How does a small protein get hold of a surface where charged side chains, which favor water, sit among oily ones that avoid it? This site on a vertebrate C2 domain-containing protein poses that problem, with lysine, arginine and glutamate next to leucine and tryptophan.

The target sequence: MAAASVSRPGGAQTTEKSQLILKVVSAKPQSPKLPNRPSRLSSFVEVTADGLSSETKKTGKRSGHLELQWNEDLTLNVTPQSRLDLKLWSCHTLRKELLGSATIDLLDTLRTHHGKMENVQLSLVLQTENKGSVVVGGELNVCLDGMAVDLGTLPNGSAAADSESRLLPHTRTHSQC

The starting binder, a 63-residue miniprotein: SEENLDPDDRLLLRILRERLKDPRFIERIRREKGDYPITYRSVETGETRTAYFEYEFILSLAQ

Co-folded model of the target and the binder:
């Protein structure tokens, strides 16, 4: 008796993309470069998957004093190994300025949540630059949904567990959005 | 209109116009097409900041 299942050839790494729903909930910027916070300051979040300009999505613009609320879904085409780059932008009359950025490593998040992205809440630490150094620029709250994988099929030799900062301290037991 | 711009916007326009005097800058903007960063010292706060400009806007100033 043999387990005569037909395995798909090729692609030891998954190259097939699936949809991930990323809800951009809110942000609390605290960049030292926020000189004035009147309600006329517009902000949006930009998310790029795997550094691909073709997989870049943006929220609408929201105004706020100390906290920004979007509660807006962005749909991204990703793999379980994808890395998301999130940027919080402040819009002015002629220009935009980066208030802070964060990343999400989907593989680490999937491992923490047993292969399932089902309303996983993440509070990301925004990083910004001040005088040539990276400093904390606030927080960005998101929710991940709509993805499931079999962890046993993912590669184990990636050394993807080298980032200790935001990925490790933001895990566990957030199951509501 | 420039007279209704905040002091940082006016400074940034001056910087852009100075850079537009160099044809190599214009060629770079046409080739790279994207958000162009300018690092400057804010008139309002005195802090160093980086502003990003869409390339279409920069090229419109070269007209």
């Amino acid at each position: 008796m043999a387990a005569a299942s037909v395995s798909r050839p090729g692609g030891a790494q998954t190259t097939e993309k699936s949809q991930l729903i990323l809800k951009v909930v809110s942000a609390k910027p605290q960049s030292p470069k926020l000189p004035n916070r009147p309600s006329r300051l517009s902000s949006f979040v930009e998310v790029t998957a795997d550094g691909l300009s073709s997989e870049t999505k943006k929220t609408g613009k929201r105004s706020g004093h100390l906290e920004l609320q979007w509660n807006e879904d962005l749909t991204l085409n990703v793999t379980p190994q994808s890395r998301l780059d999130l940027k919080l932008w402040s819009c002015h009359t002629l220009r935009k300025e980066l208030l802070g950025s964060a990343t999400i490593d989907l593989l680490d998040t999937l491992r923490t949540h047993h292969g399932k992205m089902e309303n996983v809440q993440l509070s990301l630490v925004l990083q910004t630059e001040n005088k040539g150094s990276v400093v904390v620029g606030g927080e960005l709250n998101v929710c991940l949904d709509g993805m499931a994988v079999d962890l046993g099929t993912l590669p184990n030799g990636s050394a993807a567990a080298d980032s200790e900062s935001r990925l490790l301290p933001h895990t566990r037991t957030h199951s509501q959005c | 209109s420039e007279e209704n711009l905040d002091p940082d916007d006016r400074l940034l326009l001056r910087i852009l116009r100075e850079r537009l005097k160099d044809p190599r800058f214009i060629e770079r903007i046409r080739r790279e097409k994207g958000d162009y960063p300018i690092t400057y010292r804010s008139v309002e706060t005195g802090e160093t900041r980086t502003a990003y400009f869409e390339y279409e806007f920069i090229l419109s100033l070269a007209q």

All structures and binding effects here are computed, and none has been measured. Every mutation is in the binder, and each mutant is built from and compared with the incumbent, the best design so far.

What follows from L to M at position 13 with D to E at position 35? Helical L13 grazes target L94, while D35, on a strand, rests against target K96 in a salt bridge. Predicted binding is weaker. M13 packs on L94 and E35 keeps the bridge, but the longer acid lies near target E46. Repulsion may contribute, though the two mutations cannot be separated.

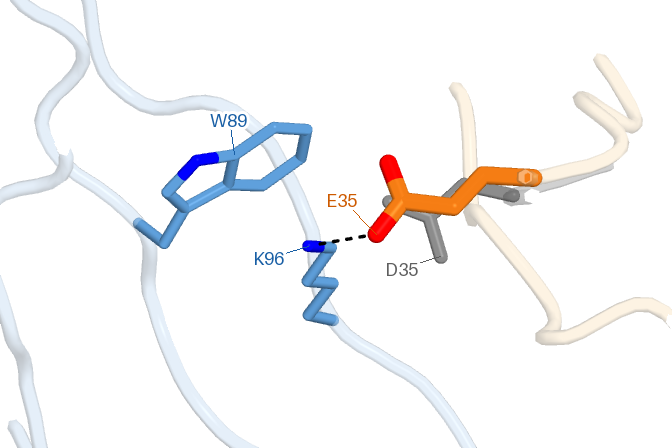
D to E at position 35 beside target W89 and K96, with the old side chain gray, the new one orange and target residues blue. Only one of the repeated predictions is pictured each time, with dashes for its possible hydrogen bonds; only those that persist from model to model count as bonds in the text.

How does the binder respond to D to P at position 8 and Y to G at position 40? D8, in the first helix, brushes target R95, and Y40 hydrogen-bonds to target E97. Predicted binding is much weaker, with no reliable placement on the target. Proline can disturb a helix and glycine can loosen a strand, so either might undermine the fold.

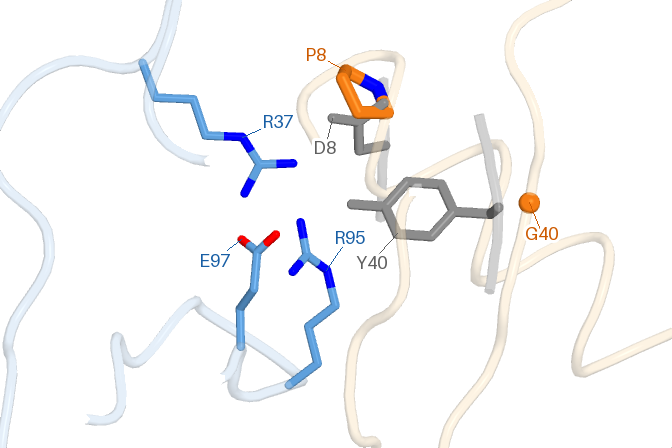
Y to G at position 40 and D to P at position 8, with target R37, R95 and E97.

What about T to E at position 48, a strand residue that only skims target K33? Predicted binding is essentially unchanged. The glutamate finds no lasting partner, suggesting that an added charge matters little unless it meets one.

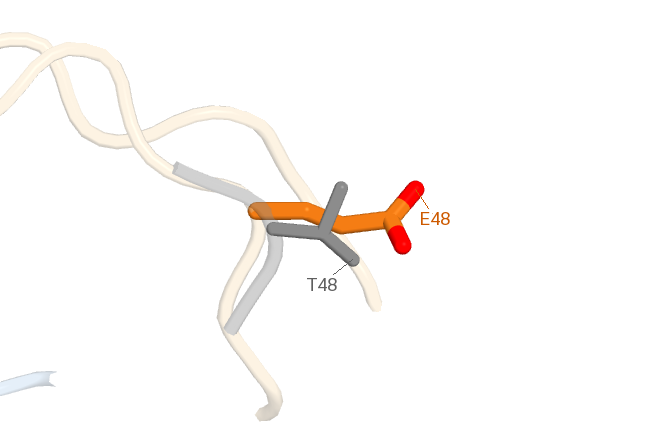
T to E at position 48, with no target residue near enough to draw.

What does G to K at position 34 do, in a loop with no regular hold on the target? Predicted binding stays about level. The lysine makes no persistent contact either and probably remains in water.

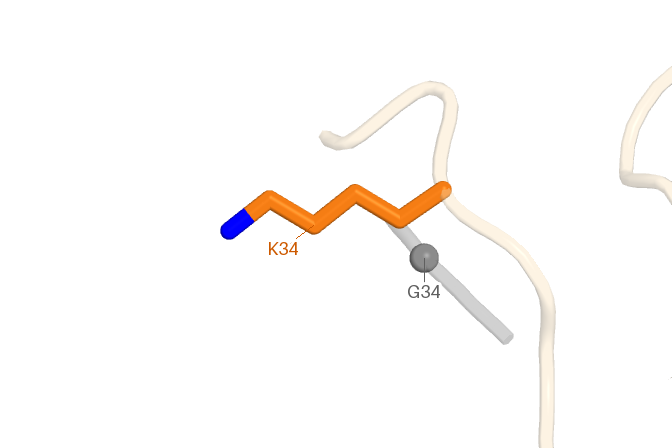
G to K at position 34, with no target residue in range.

How do T to S at position 50 and A to N at position 51 fare? In the second strand, T50 lightly touches target K96 and E97, and A51 packs against target R95. The pair gives weaker predicted binding. N51 hydrogen-bonds to R95 and binder D6 gains a salt bridge to it, but S50 only grazes E97, and binder Y40 loses its bond to that glutamate. New polar contacts may not repay the cost of displacing water and rearranging neighbors.

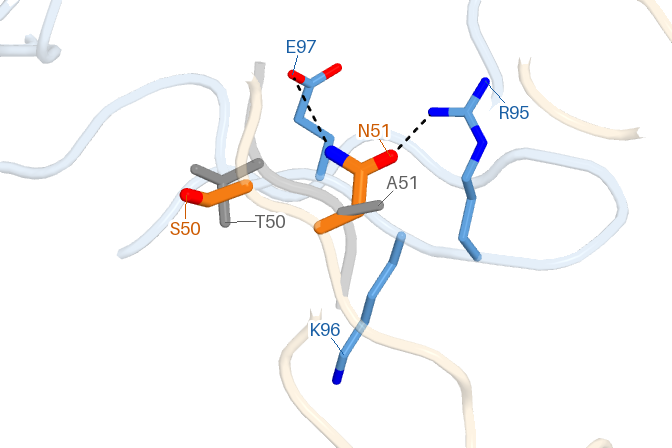
A to N at position 51 and T to S at position 50, near target R95, K96 and E97.

What comes of L to I at position 5 with Y to L at position 52? Loop residue L5 lies against target L94. Y52 packs on target W89 and K96 and shares a backbone hydrogen bond with K96. Predicted binding is far weaker, and no dependable pose emerges. Both replacements are oily, so shape or the lost aromatic ring may be responsible.

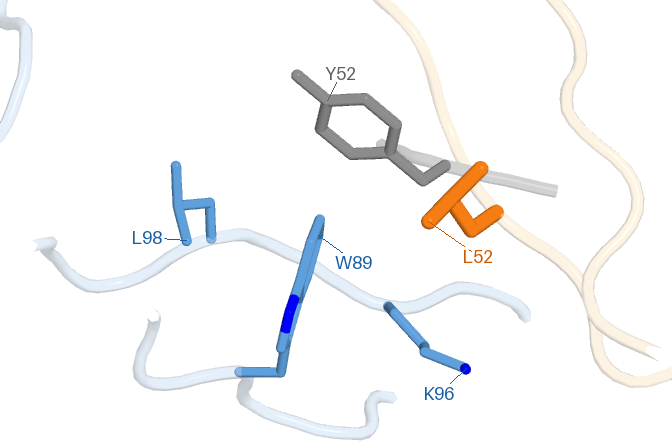
Y to L at position 52, with target W89, K96 and L98.

What is the effect of D to E at position 6 and A to G at position 51? D6, in a loop, just reaches target R95, against which A51 packs. Predicted binding is stronger, and this mutant becomes the incumbent. E6 has no consistent contact, while G51 lightly touches target R95, K96 and E97. Less bulk at 51 might let the strands settle together, which fits the asparagine result, but neither mutation is tested alone.

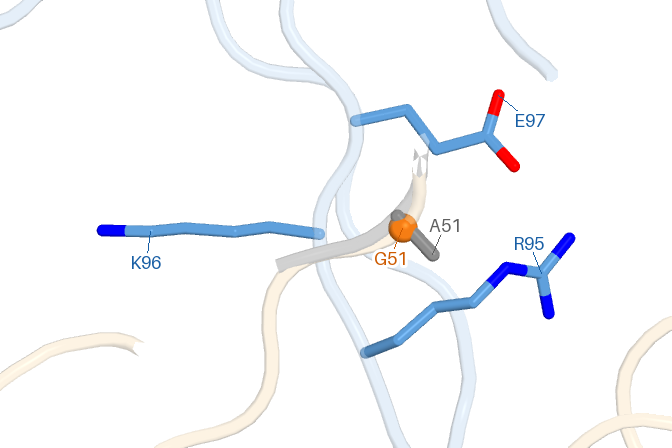
A to G at position 51, alongside target R95, K96 and E97.

Where does F to Y at position 53 lead, given that the ring packs on target L94 and R95? It leads to weaker predicted binding. Tyrosine keeps the same partners, so the contacts offer no explanation. Its hydroxyl may be awkward to bury there.

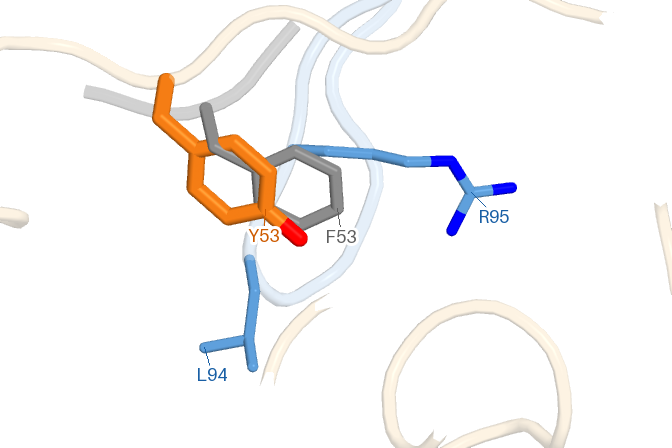
F to Y at position 53, against target L94 and R95.

How does V to P at position 43 play out, at a loop position with no sustained target contact? Predicted binding is stronger, and the proline is carried forward. It makes no steady contact itself, yet binder E6 and D8 gain salt bridges to target R95, and D8 packs against it. Binder Y40 loses its hydrogen bond to target E97. Proline may stiffen the loop and so adjust how the binder sits.

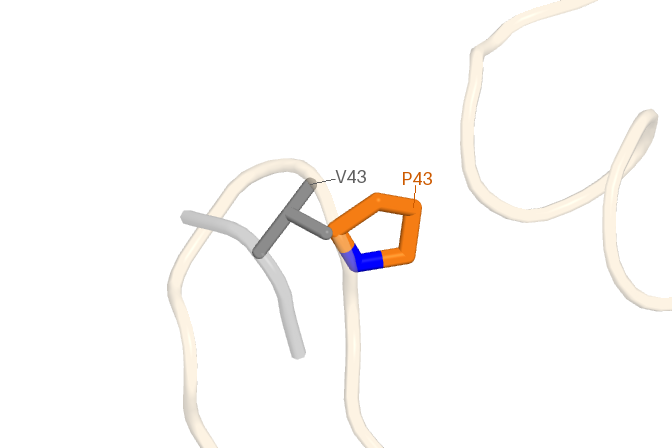
V to P at position 43, with no target residue close enough to show.

What happens with L to E at position 5, where the leucine now rests on target T93 and L94? Predicted binding becomes much weaker. E5 has no stable contact, and the binder loses hydrogen bonds from E6 to target H92 and from D9 to the backbone of T93. A charge probably cannot replace the oily cover that holds this end in place.

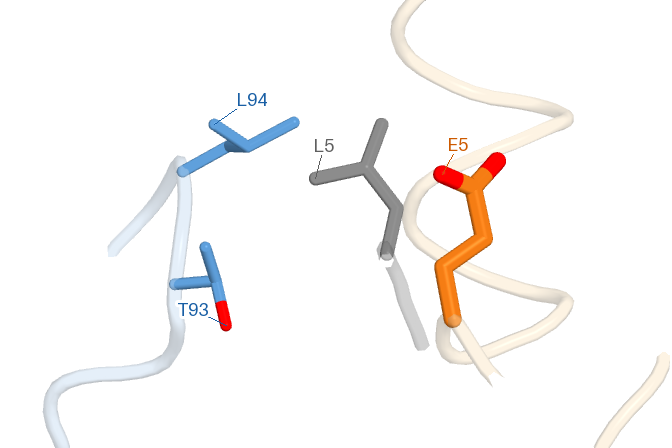
L to E at position 5, near target T93 and L94.

What about R to Q at position 49 with Y to M at position 52? R49 forms a salt bridge with target E97, though it lies near the like charge of target R37, and Y52 packs on target W89 and K96. The result is far weaker predicted binding. Q49 loses touch with the target, while M52 keeps the packing and backbone bond to K96 but misses W89. Either the lost bridge or the lost ring could account for much of this.

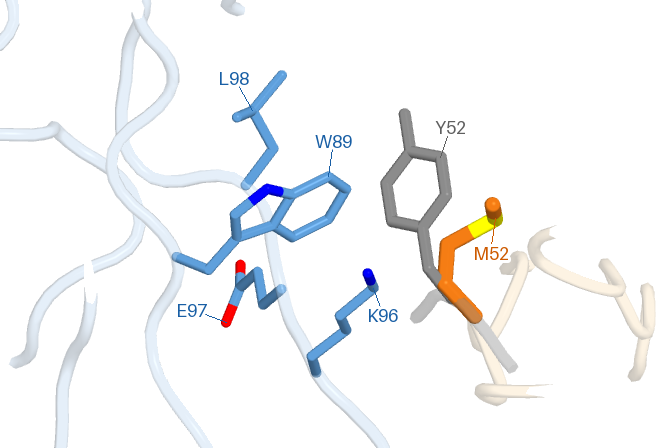
Y to M at position 52, with target W89, K96, E97 and L98.

How does the design take L to V at position 13, whose leucine now packs on target L94? Predicted binding is weaker. Valine scarcely reaches L94, and binder L5 and E6 lose contacts too. A shorter side chain, branched close to the backbone, probably fits both the helix and this oily cluster less well.

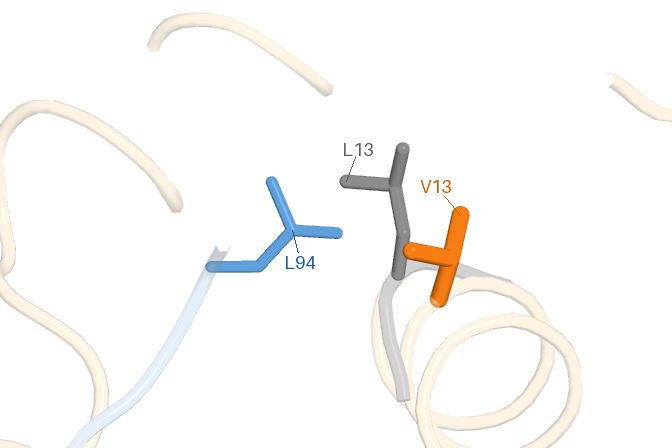
L to V at position 13, opposite target L94.

What does F to L at position 53 do to the residue lying against target L94 and R95? Predicted binding hardly moves, and the incumbent keeps its phenylalanine. Leucine packs on both partners. Together with the tyrosine result, this suggests that the position needs nonpolar bulk more than an aromatic ring.

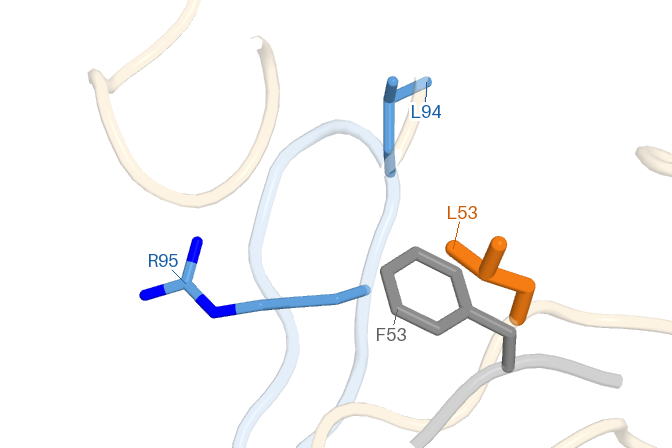
F to L at position 53, beside target L94 and R95.

What results from L to M at position 5 and Y to F at position 40? L5 covers target T93 and L94, while Y40 now only brushes target R95 and E97. This mutant has weaker predicted binding. F40 keeps those light touches, but M5 packs only on L94, and binder E6 and D8 lose contacts with R95. Leucine's shape may seat the loop better, although the missing hydroxyl at 40 could also matter.

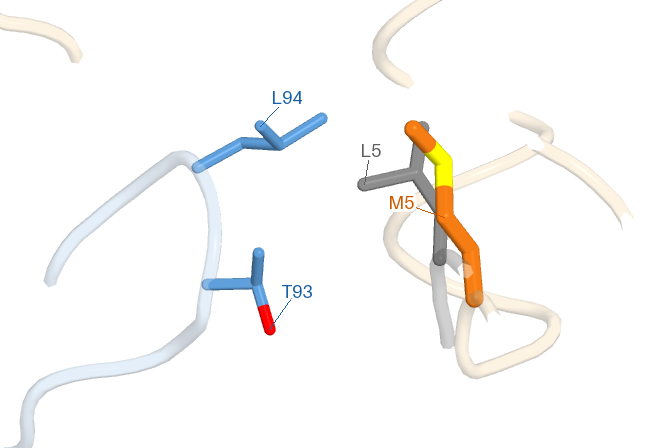
L to M at position 5, with target T93 and L94.

How do E to D at position 6 and T to P at position 48 turn out? E6 packs on and hydrogen-bonds to target H92 and forms a salt bridge with target R95, whereas T48 has no regular contact. Predicted binding is stronger, and both mutations pass into the incumbent. The restored D6 keeps only the bridge, and P48 has no steady partner, so direct contacts do not explain the gain. Proline may restrain the backbone usefully, but its share is unknown.

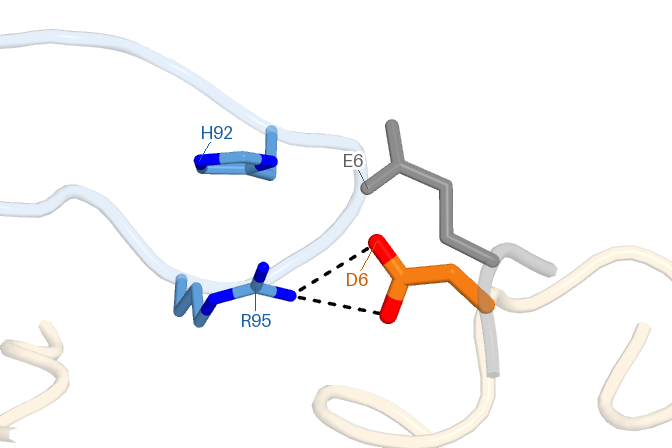
E to D at position 6, near target H92 and R95.

What follows from Y to W at position 40 with R to Y at position 49? Y40 grazes target R95 and E97. R49 bridges to E97, packs on target K33 and hydrogen-bonds to its backbone. Predicted binding is much weaker. W40 packs on R95 and Y49 on target K33 and R37, but the polar bonds of R49 vanish, as do those from binder D9 to the backbone of target L94 and R95. Ring packing seems a poor substitute for these bonds.

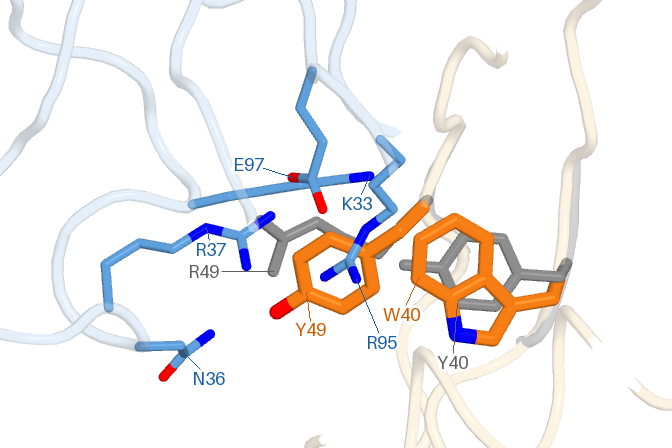
R to Y at position 49 and Y to W at position 40, among target K33, N36, R37, R95 and E97.

What comes of D to Y at position 8 and L to Y at position 12, where both helix residues pack on target R95? Weaker predicted binding results. Y12 still packs there, but Y8 barely reaches the arginine, and binder D9 loses its bond to the R95 backbone. The rings may crowd the helix, and an acid near a positive charge is also gone.

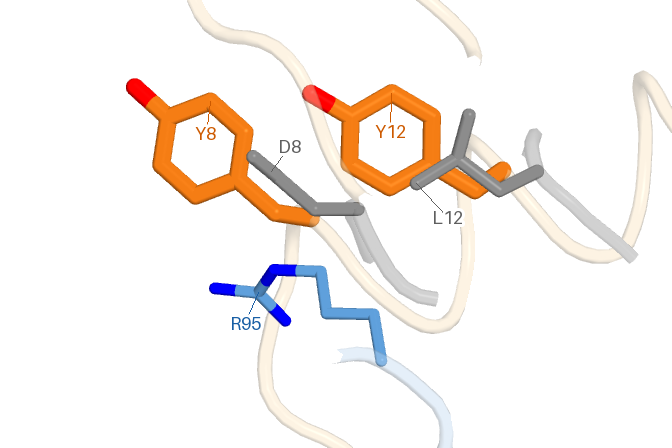
L to Y at position 12 and D to Y at position 8, around target R95.

How does the binder respond to D to N at position 9 and L to D at position 12? D9 hydrogen-bonds to the backbone of target T93, L94 and R95 and forms a salt bridge with R95, against which L12 packs. Predicted binding is far weaker, and the model cannot place the binder with confidence. Asparagine lacks the charge that suits backbone NH groups and arginine, while aspartate lacks leucine's oily surface. Either loss could be decisive.

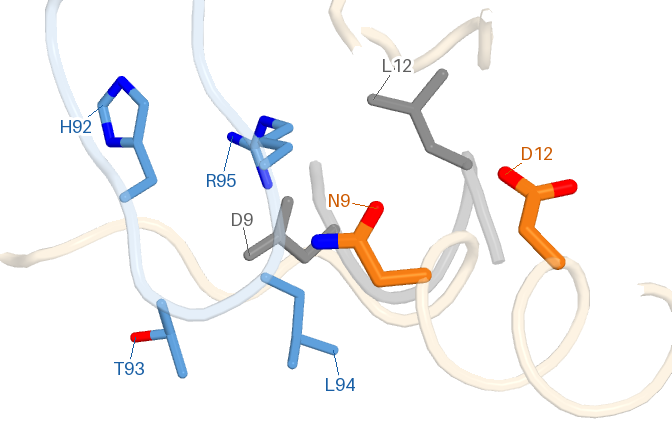
D to N at position 9 and L to D at position 12, with target H92, T93, L94 and R95.

What is the effect of L to N at position 12 with E to S at position 54? L12 lies on target R95, and E54, in the second strand, forms salt bridges with target K58 and K96. Predicted binding is much weaker, and the binder shifts. N12 loses contact, S54 merely packs on K96, and binder D9 lets go of target L94 as I38 and Y40 move onto R95. Losing oily packing and charge pairing together probably unseats the helix.

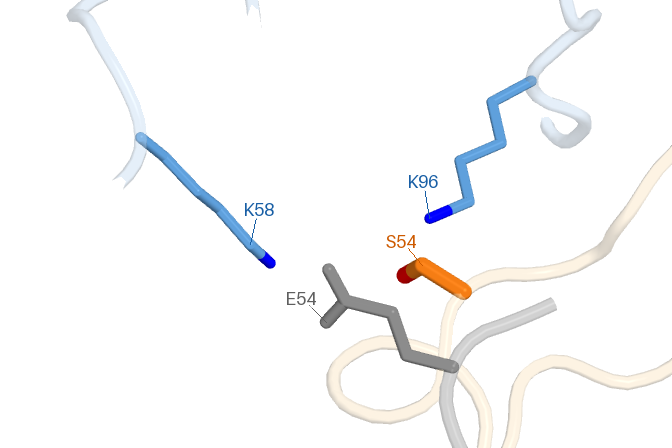
E to S at position 54, beside target K58 and K96.

The best design overall is the incumbent carrying V to P at position 43, T to P at position 48 and A to G at position 51. Its modelled interface is confident, and its predicted binding is far stronger than that of the start.

Its sequence: SEENLDPDDRLLLRILRERLKDPRFIERIRREKGDYPITYRSPETGEPRTGYFEYEFILSLAQ

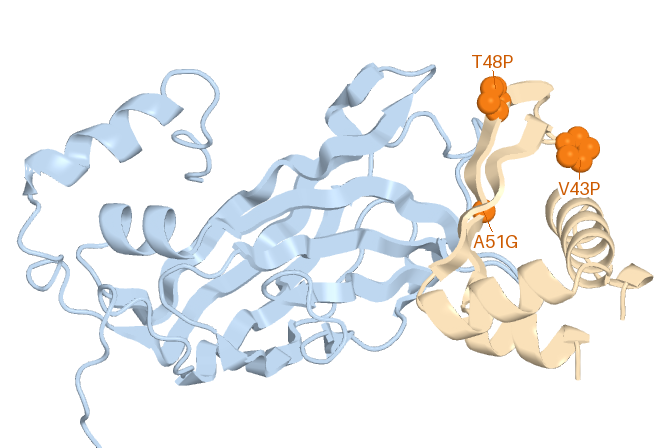
The final complex, with the target pale blue, the binder pale orange and side chains that differ from the start as orange spheres.

The predictions favor a binder that encloses the target's loop at L94 and R95. Binder L5, L13, F53 and F57 supply nonpolar cover for L94, with leucine preferred at 5 and 13 and either phenylalanine or leucine accepted at 53. Binder L12 packs on R95, D6 and D8 sit beside it, and D9 grips both its charge and the loop's backbone.

Along the binder's second strand, the models favor an aromatic Y52 against target W89 and K96, a positive R49 for target E97, and an acidic E54 for target K58 and K96, with binder D35 also pairing with K96. These preferences, like those at 8, 9 and 12, rest on paired mutations and are less certain. Glycine at 51 and prolines at 43 and 48 accompany the predicted gains with little direct contact, though only P43 is tested alone.

The predictions argue against a charge at binder position 5, a hydroxyl at 53, a shorter side chain at 13, polar residues at 12, and trading away the salt bridges or the ring at 52.